# Changing a minibinder against a Leptonema illini transcobalamin-like domain

The target was the transcobalamin-like C-terminal domain-containing protein from Leptonema illini: MQPIRIILTGLIALTLLQCGKEPSAPQTSGEVTVEITGKTLTGTIVSGATLLETMDKLKAAGQIQFEASGTGEMTMVDSLNGQKNEGAGDTKRNWLYAHNGKLSPLGIGQLKLNPGDRITWCFVLWQDRESCK

The starting design was an 82-residue minibinder: MEFEIDNKEISDDEYEVKIKDKNGIIDFEINLNTNEVKKDLKKMVKKLKKKLDPKTLKKLLIMFGQKFSAFRDFLMDLIKKL

In silico complex, binder last:
């Protein structure tokens, strides 16, 4: 008399790979759009390039003018196409941008882009930021 | 003191912000709502003033405004009051 234990192990472990950051070995290139107060420009990027890199290319091509302070990841736009930020205060208009229809609080050296991305620059009061899409 | 500022978007208007120094002396976290940015930045500065001298805090706030450039002018107003 031998008791046989049947172990029911029918659980197929579906390993859902957690979305971690994988280094992207193949780089893709493509276009991004940059709209500034109703004028749309096209830049060419490699996936993961920063908005700063895109803006620098457009400036070098003579398509925009902008002045910035800081460097690299710490770059801030001070003026765009001759219009300076007006400064602090509820009645002051400043340059803000939307990334794919959503306001971004990040400096242009912080935001990484992919082909097909859309950037919209707006010169608005903070209270009007939601109009920047 | 060398700072590290990380952020994570929680929702459309809300960001989780973590501030650490290299030596692990500061480990600070706050949520920022872009609809309440003046209030949330004032709260952040009030809490950080308890841990940092004014000179160090000014350096941190300048760095914060470089990473969150939409908030730069609000931060500069707060820096003037330090």
């Amino acid at each position: 008399m031998q008791p046989i234990r049947i172990i029911l192990t029918g659980l197929i472990a579906l390993t859902l790979l957690q979305c971690g950051k994988e280094p992207s070995a193949p780089q893709t290139s493509g276009e991004v759009t940059v709209e500034i107060t109703g004028k749309t420009l096209t830049g060419t990027i490699v996936s993961g390039a920063t908005l700063l890199e895109t803006m620098d290319k457009l400036k070098a091509a003579g398509q925009i003018q902008f002045e910035a302070s800081g460097t690299g990841e710490m770059t801030m736009v001070d003026s765009l196409n001759g219009q300076k930020n007006e400064g602090a205060g509820d009645t002051k208009r400043n340059w803000l941008y939307a990334h794919n229809g959503k306001l971004s609080p990040l400096g242009i050296g912080q935001l990484k882009l992919n082909p097909g991305d859309r950037i919209t620059w707006c010169f608005v009061l903070w209270q009007d930021r939601e109009s920047c899409k | 003191m060398e700072f590290e500022i990380d952020n994570k978007e929680i929702s459309d208007d809300e960001y989780e912000v973590k501030i650490k120094d290299k030596n692990g002396i500061i480990d600070f976290e706050i949520n920022l709502n872009t609809n309440e940015v003046k209030k949330d930045l004032k709260k952040m500065v009030k809490k950080l003033k308890k841990k940092l001298d004014p000179k160090t805090l000014k350096k941190l706030l300048i760095m914060f405004g470089q990473k969150f450039s939409a908030f730069r002018d609000f931060l500069m107003d707060l820096i003037k009051k330090l």

The site centered on a target loop containing Pro105, Leu106 and Gly107, with Met74, Met76 and Trp126 also meeting the binder. The end of the binder's second helix and the start of its third lay against this surface, with charged pairs around it.

All structures here were predicted, and every verdict on binding came from computed assessments of their interfaces, not from measurement. Each candidate was compared with the parent sequence, meaning the best design up to that point.

## The central loop and Trp126

The first candidate changed binder serine 69 to leucine. Ser69 began the third helix, and its backbone hydrogen-bonded to that of target Pro105. The candidate ranked far worse and could not be placed confidently on the target. Leucine keeps the same backbone groups, so its bulk probably prevented the close approach this bond needs.

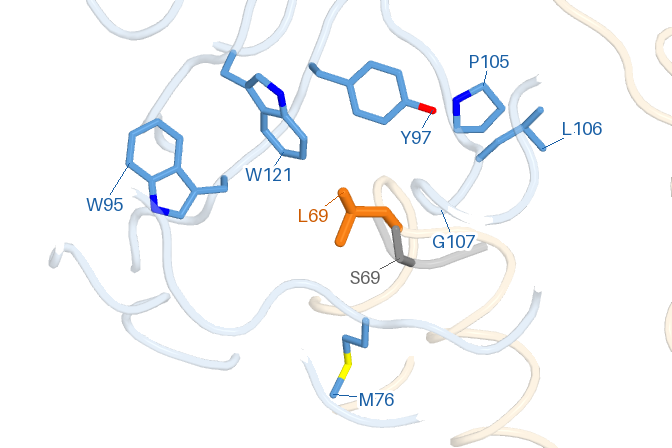
Serine 69 to leucine near target Pro105, Leu106 and Gly107, with the old side chain gray, the new one orange and target residues blue. Only one of the repeated predictions is pictured each time, with dashes for its possible hydrogen bonds; the text counts only contacts that most of the models share.

Binder Lys67, in the second helix, lay against target Met74 and Gln110 and made a backbone hydrogen bond with Gly107. Changing lysine 67 to aspartate was computed to be highly unfavorable, leaving no reliable complex. Aspartate reverses the charge and lacks lysine's long carbon chain, and either difference could have mattered.

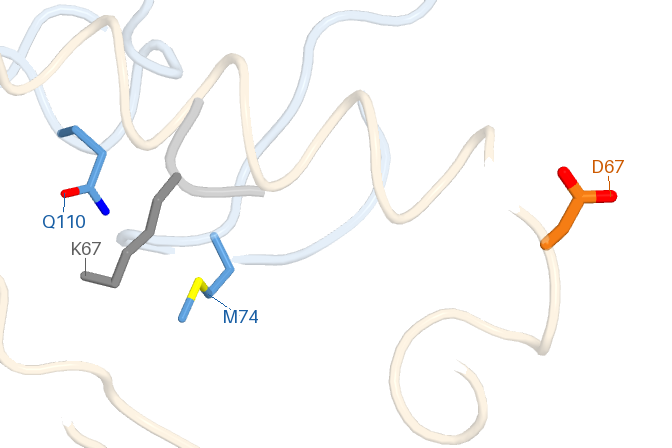
Lysine 67 to aspartate, overlaid on the parent pose beside target Met74 and Gln110.

Next came phenylalanine 71 to serine, at a third-helix position that touched target Pro105 and Trp126. Predicted affinity was much lower, and the binding arrangement became uncertain. A small hydroxyl group presumably could not replace a ring fitted against two other rings.

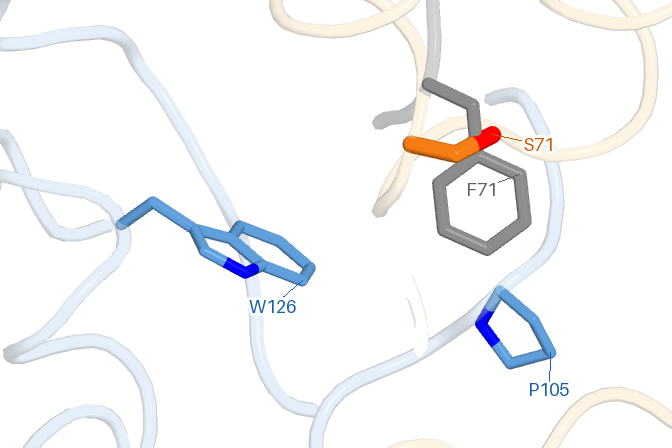
Phenylalanine 71 to serine beside target Pro105 and Trp126.

One turn along, binder Phe74 also rested on target Trp126. With phenylalanine 74 changed to lysine, the design ranked far worse and had no dependable pose. The loss of aromatic packing was a likely cause, perhaps compounded by the new charge.

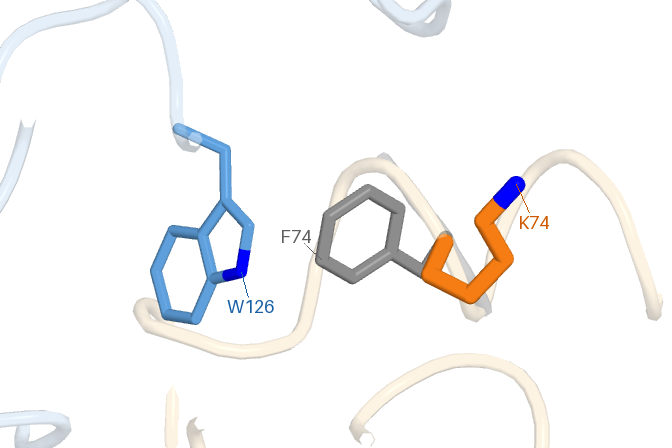
Phenylalanine 74 to lysine, overlaid on the parent pose beside target Trp126.

## The rim and the flanks of the site

Binder Asn35, in a loop, hydrogen-bonded to target Arg129. Changing asparagine 35 to aspartate left the ranking about level, so the parent sequence stayed. Asp35 formed a salt bridge with Arg129 but also sat near the like-charged target Glu130. The bridge apparently offered little beyond the hydrogen bond it replaced.

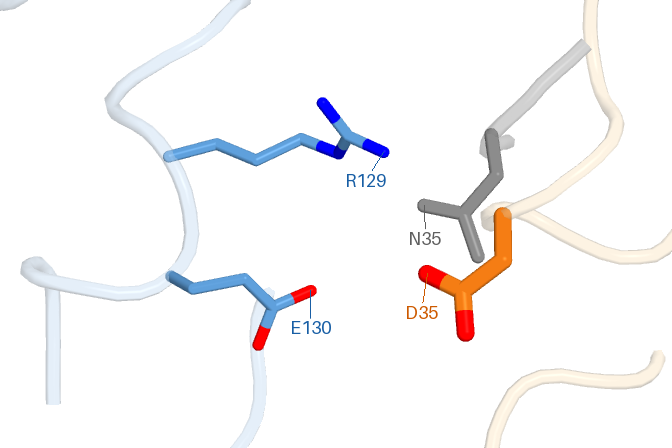
Asparagine 35 to aspartate beside target Arg129 and Glu130.

In the third helix, binder Arg72 lay on target Met76 and paired with Asp78. The change of arginine 72 to isoleucine gave far lower predicted affinity and no trustworthy pose. Isoleucine branches close to the backbone and has no polar tip, so it may have fitted poorly where a flexible chain had reached out.

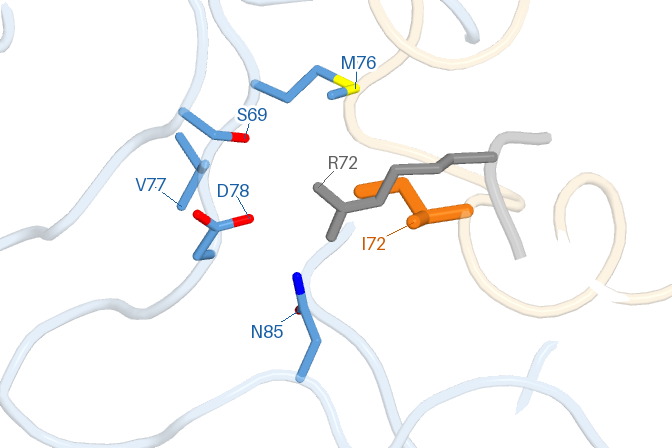
Arginine 72 to isoleucine, overlaid on the parent pose near target Met76, Asp78 and Asn85.

Another candidate changed tyrosine 15 to valine in the binder's second strand, where the ring had contacted target Pro105. It ranked much worse, with no convincing placement. Aromatic rings stack well on proline, and valine was probably too short to reach it.

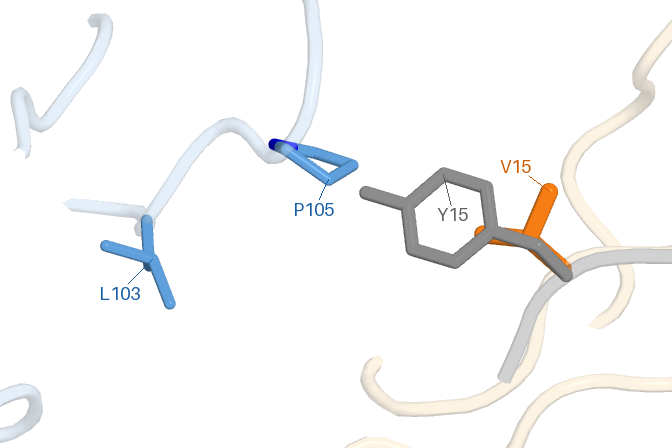
Tyrosine 15 to valine, overlaid on the parent pose near target Leu103 and Pro105.

Lysine 67 to isoleucine revisited the residue that met target Met74, Gln110 and Gly107. This was computed to be strongly unfavorable, and the pose was again unresolved. Since a hydrophobic replacement fared like an acidic one, the position seemed to need lysine's reach, its positive charge or both.

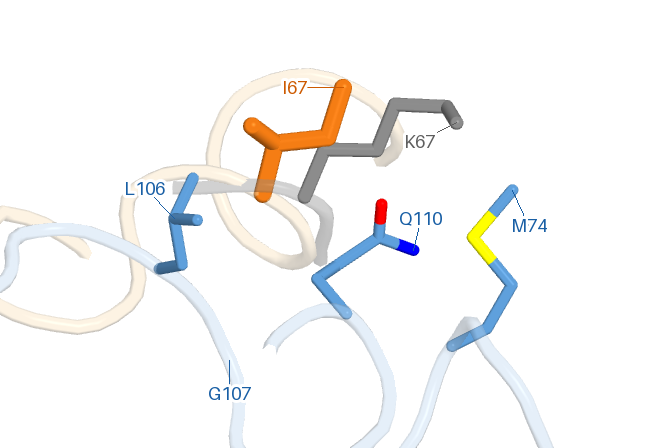
Lysine 67 to isoleucine, overlaid on the parent pose near target Met74, Gly107 and Gln110.

Binder Glu9, in the first strand, formed a salt bridge with target Lys102. After glutamate 9 was changed to tryptophan, predicted affinity fell sharply and no credible complex emerged. The large neutral ring could not keep the charge pair and may also have crowded the loop.

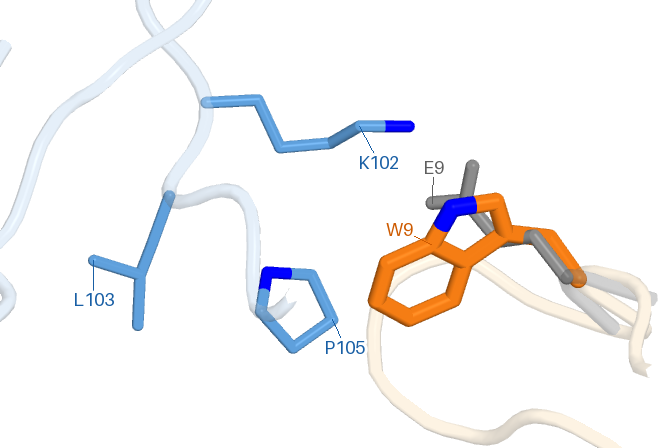
Glutamate 9 to tryptophan, overlaid on the parent pose near target Lys102, Leu103 and Pro105.

Farther along the third helix, binder Asp77 only grazed target Ala88. The candidate changing aspartate 77 to glutamate ranked better and became the parent sequence. Glu77 now sat against Ala88. Its extra methylene probably supplied the reach while preserving the charge, and glutamate also suits helices better than aspartate does.

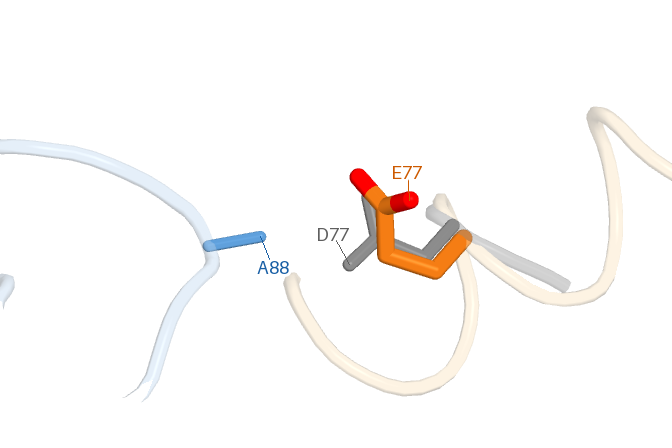
Aspartate 77 to glutamate beside target Ala88.

## Around Pro105 and Leu106

Binder Phe68, linking the second and third helices, touched target Pro105 and Leu106. Changing phenylalanine 68 to tyrosine was computed to be very unfavorable. Tyr68 kept only the Leu106 contact. The parent's salt bridge from binder Lys67 to target Glu73 also disappeared, as did the contact of binder Ser69 with target Met76. The added hydroxyl may have been hard to accommodate, though the lost contacts alone did not establish the cause.

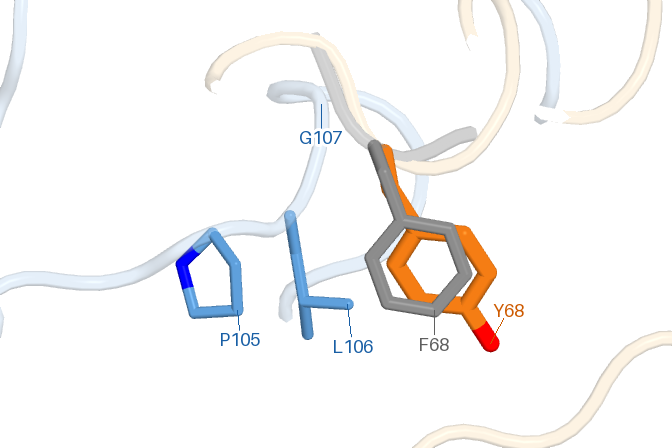
Phenylalanine 68 to tyrosine beside target Pro105, Leu106 and Gly107.

Asparagine 7 to aspartate altered a first-strand residue that just brushed target Leu106 and Gln110. The design ranked far worse, without a reliable pose. Such faint contacts did not explain so large an effect, although a new charge beside leucine might have been costly.

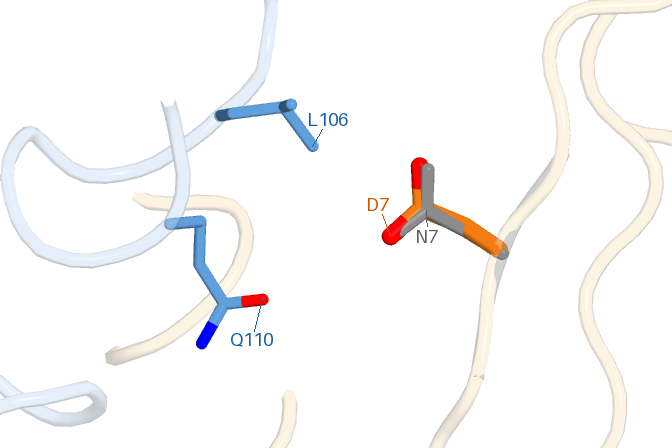
Asparagine 7 to aspartate, overlaid on the parent pose near target Leu106 and Gln110.

The binder's partner for target Lys102 was changed again, from glutamate 9 to phenylalanine. Predicted affinity was much lower, and the placement was uncertain. Both aromatic replacements removed the acid and added bulk, so the two effects could not be separated.

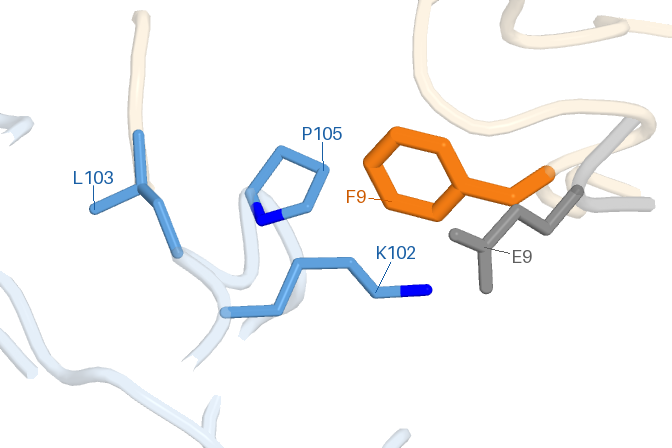
Glutamate 9 to phenylalanine, overlaid on the parent pose near target Lys102, Leu103 and Pro105.

Binder Ala70, early in the third helix, touched target Pro105 and shared a backbone hydrogen bond with it. With alanine 70 changed to leucine, the candidate ranked far better and took over as the parent sequence, retaining Glu77. Leu70 kept that bond and contacted target Leu96, Leu103, Pro105 and Trp126, apparently filling a hydrophobic hollow that alanine had left open.

Binder Thr34 gained backbone hydrogen bonds to target Trp126 and Arg129, and binder Ser69 gained a hydrogen bond to the backbone of Leu106. The Lys67–Glu73, Phe68–Pro105 and Ser69–Met76 contacts (binder residue first) were lost, just as with Tyr68, so they were evidently dispensable in this setting.

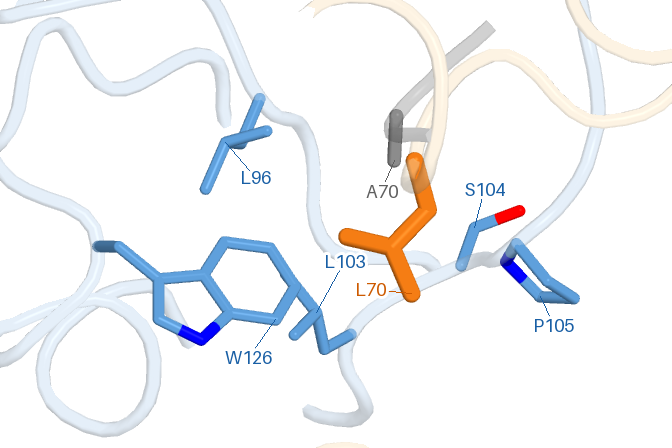
Alanine 70 to leucine among target Leu96, Leu103, Pro105 and Trp126.

## The Arg129 edge, the binder's sheet and its third helix

Asparagine 35 to aspartate was tried on the new parent sequence, where Asn35 still hydrogen-bonded to target Arg129. Predicted affinity was essentially unchanged, and the change was not kept. The salt bridge formed again, now without a close approach to Glu130, so repulsion alone was unlikely to explain the earlier tie.

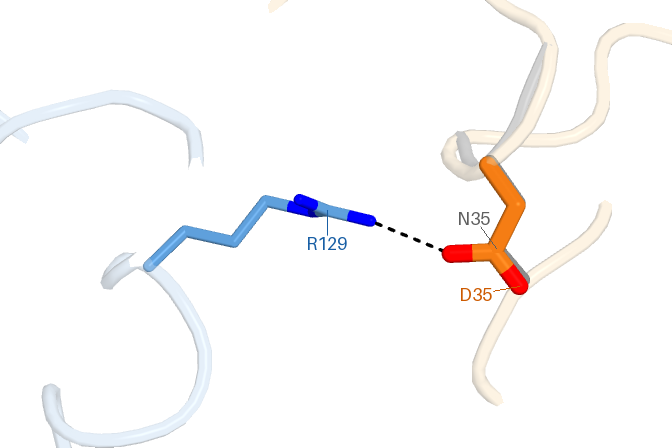
Asparagine 35 to aspartate beside target Arg129.

Phenylalanine 74 to valine replaced the binder ring lying on target Trp126. This candidate ranked worse. Val74 made no lasting contact with the target, suggesting that the position needed size as well as hydrophobicity.

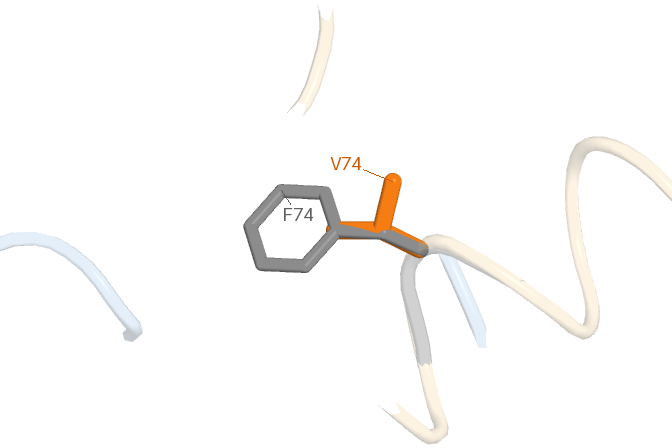
Phenylalanine 74 to valine, with the old binder overlaid on the new pose and no target residue near enough to draw.

Binder Leu32, in the third strand, had no persistent target contact. Changing leucine 32 to isoleucine was computed to be favorable, and this candidate became the parent sequence. Ile32 also stayed clear of the target. However, binder Gln66 gained a hydrogen bond to the backbone of target Met74, and binder Arg72 gained one to Asn85. Binder Leu70 lost contact with target Leu96, and binder Asp73 lost a hydrogen bond to Asn94. The effect was presumably indirect, perhaps because isoleucine suits strands and adjusted the binder's own packing.

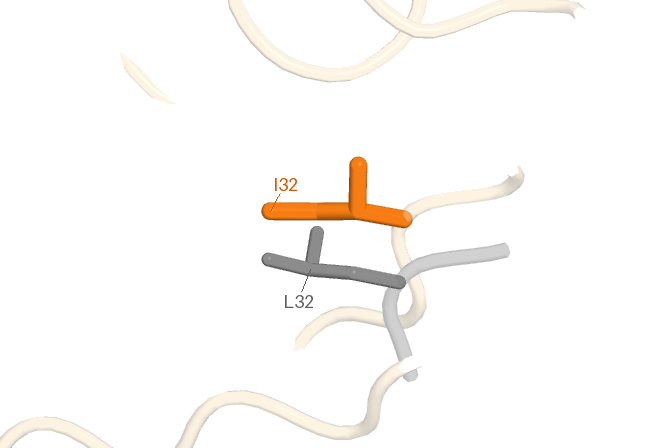
Leucine 32 to isoleucine, with no target residue near enough to draw.

Binder Arg72 now lay on target Met76 and hydrogen-bonded to Asn85 and the backbone of Trp95. Changing arginine 72 to glutamine ranked about the same, and the parent sequence was retained. Gln72 kept the Met76 contact and hydrogen-bonded to the backbone of target Val77 instead. Taken with the isoleucine result on an earlier parent, this suggested that a flexible, polar-tipped chain mattered more than charge.

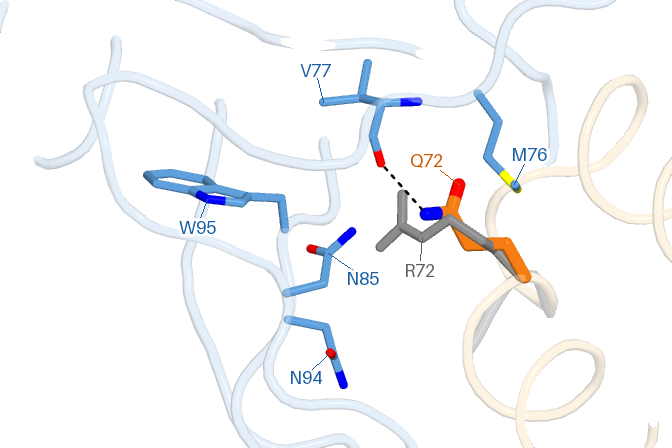
Arginine 72 to glutamine near target Met76, Val77, Asn85 and Trp95.

## The interface as a whole

The best design combined aspartate 77 to glutamate, alanine 70 to leucine and leucine 32 to isoleucine. It ranked far better than the starting design, and its interface was predicted with confidence.

Its sequence was: MEFEIDNKEISDDEYEVKIKDKNGIIDFEININTNEVKKDLKKMVKKLKKKLDPKTLKKLLIMFGQKFSLFRDFLMELIKKL

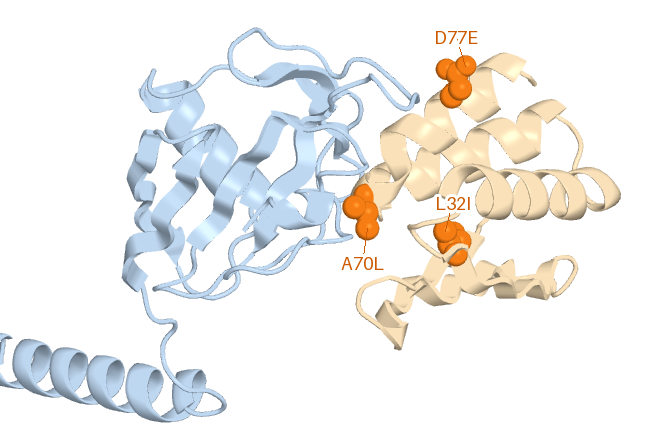
The final complex, with the target pale blue, the binder pale orange and the changed side chains as orange spheres.

The predictions favored a binder that covered target Pro105, Leu103 and Trp126 with nonpolar surface. That meant leucine at binder position 70, supported by rings at 15, 68, 71 and 74, although Phe71 was not among the final direct contacts. They also favored a small serine at 69 and lysine at 67, where the two backbones hydrogen-bonded. Around this center, the preferred binder residues were glutamate at 9 facing target Lys102, glutamate at 77 reaching Ala88, and arginine or glutamine at 72 over Met76. Position 35 accepted asparagine or aspartate, and isoleucine at 32 helped from outside the interface.

The predictions argued against replacing the rings at 15, 71 or 74 with smaller or charged side chains, and against adding bulk at 69 or a hydroxyl at 68. They also disfavored aromatics at 9, aspartate at 7 or 67, and isoleucine at 67 or 72.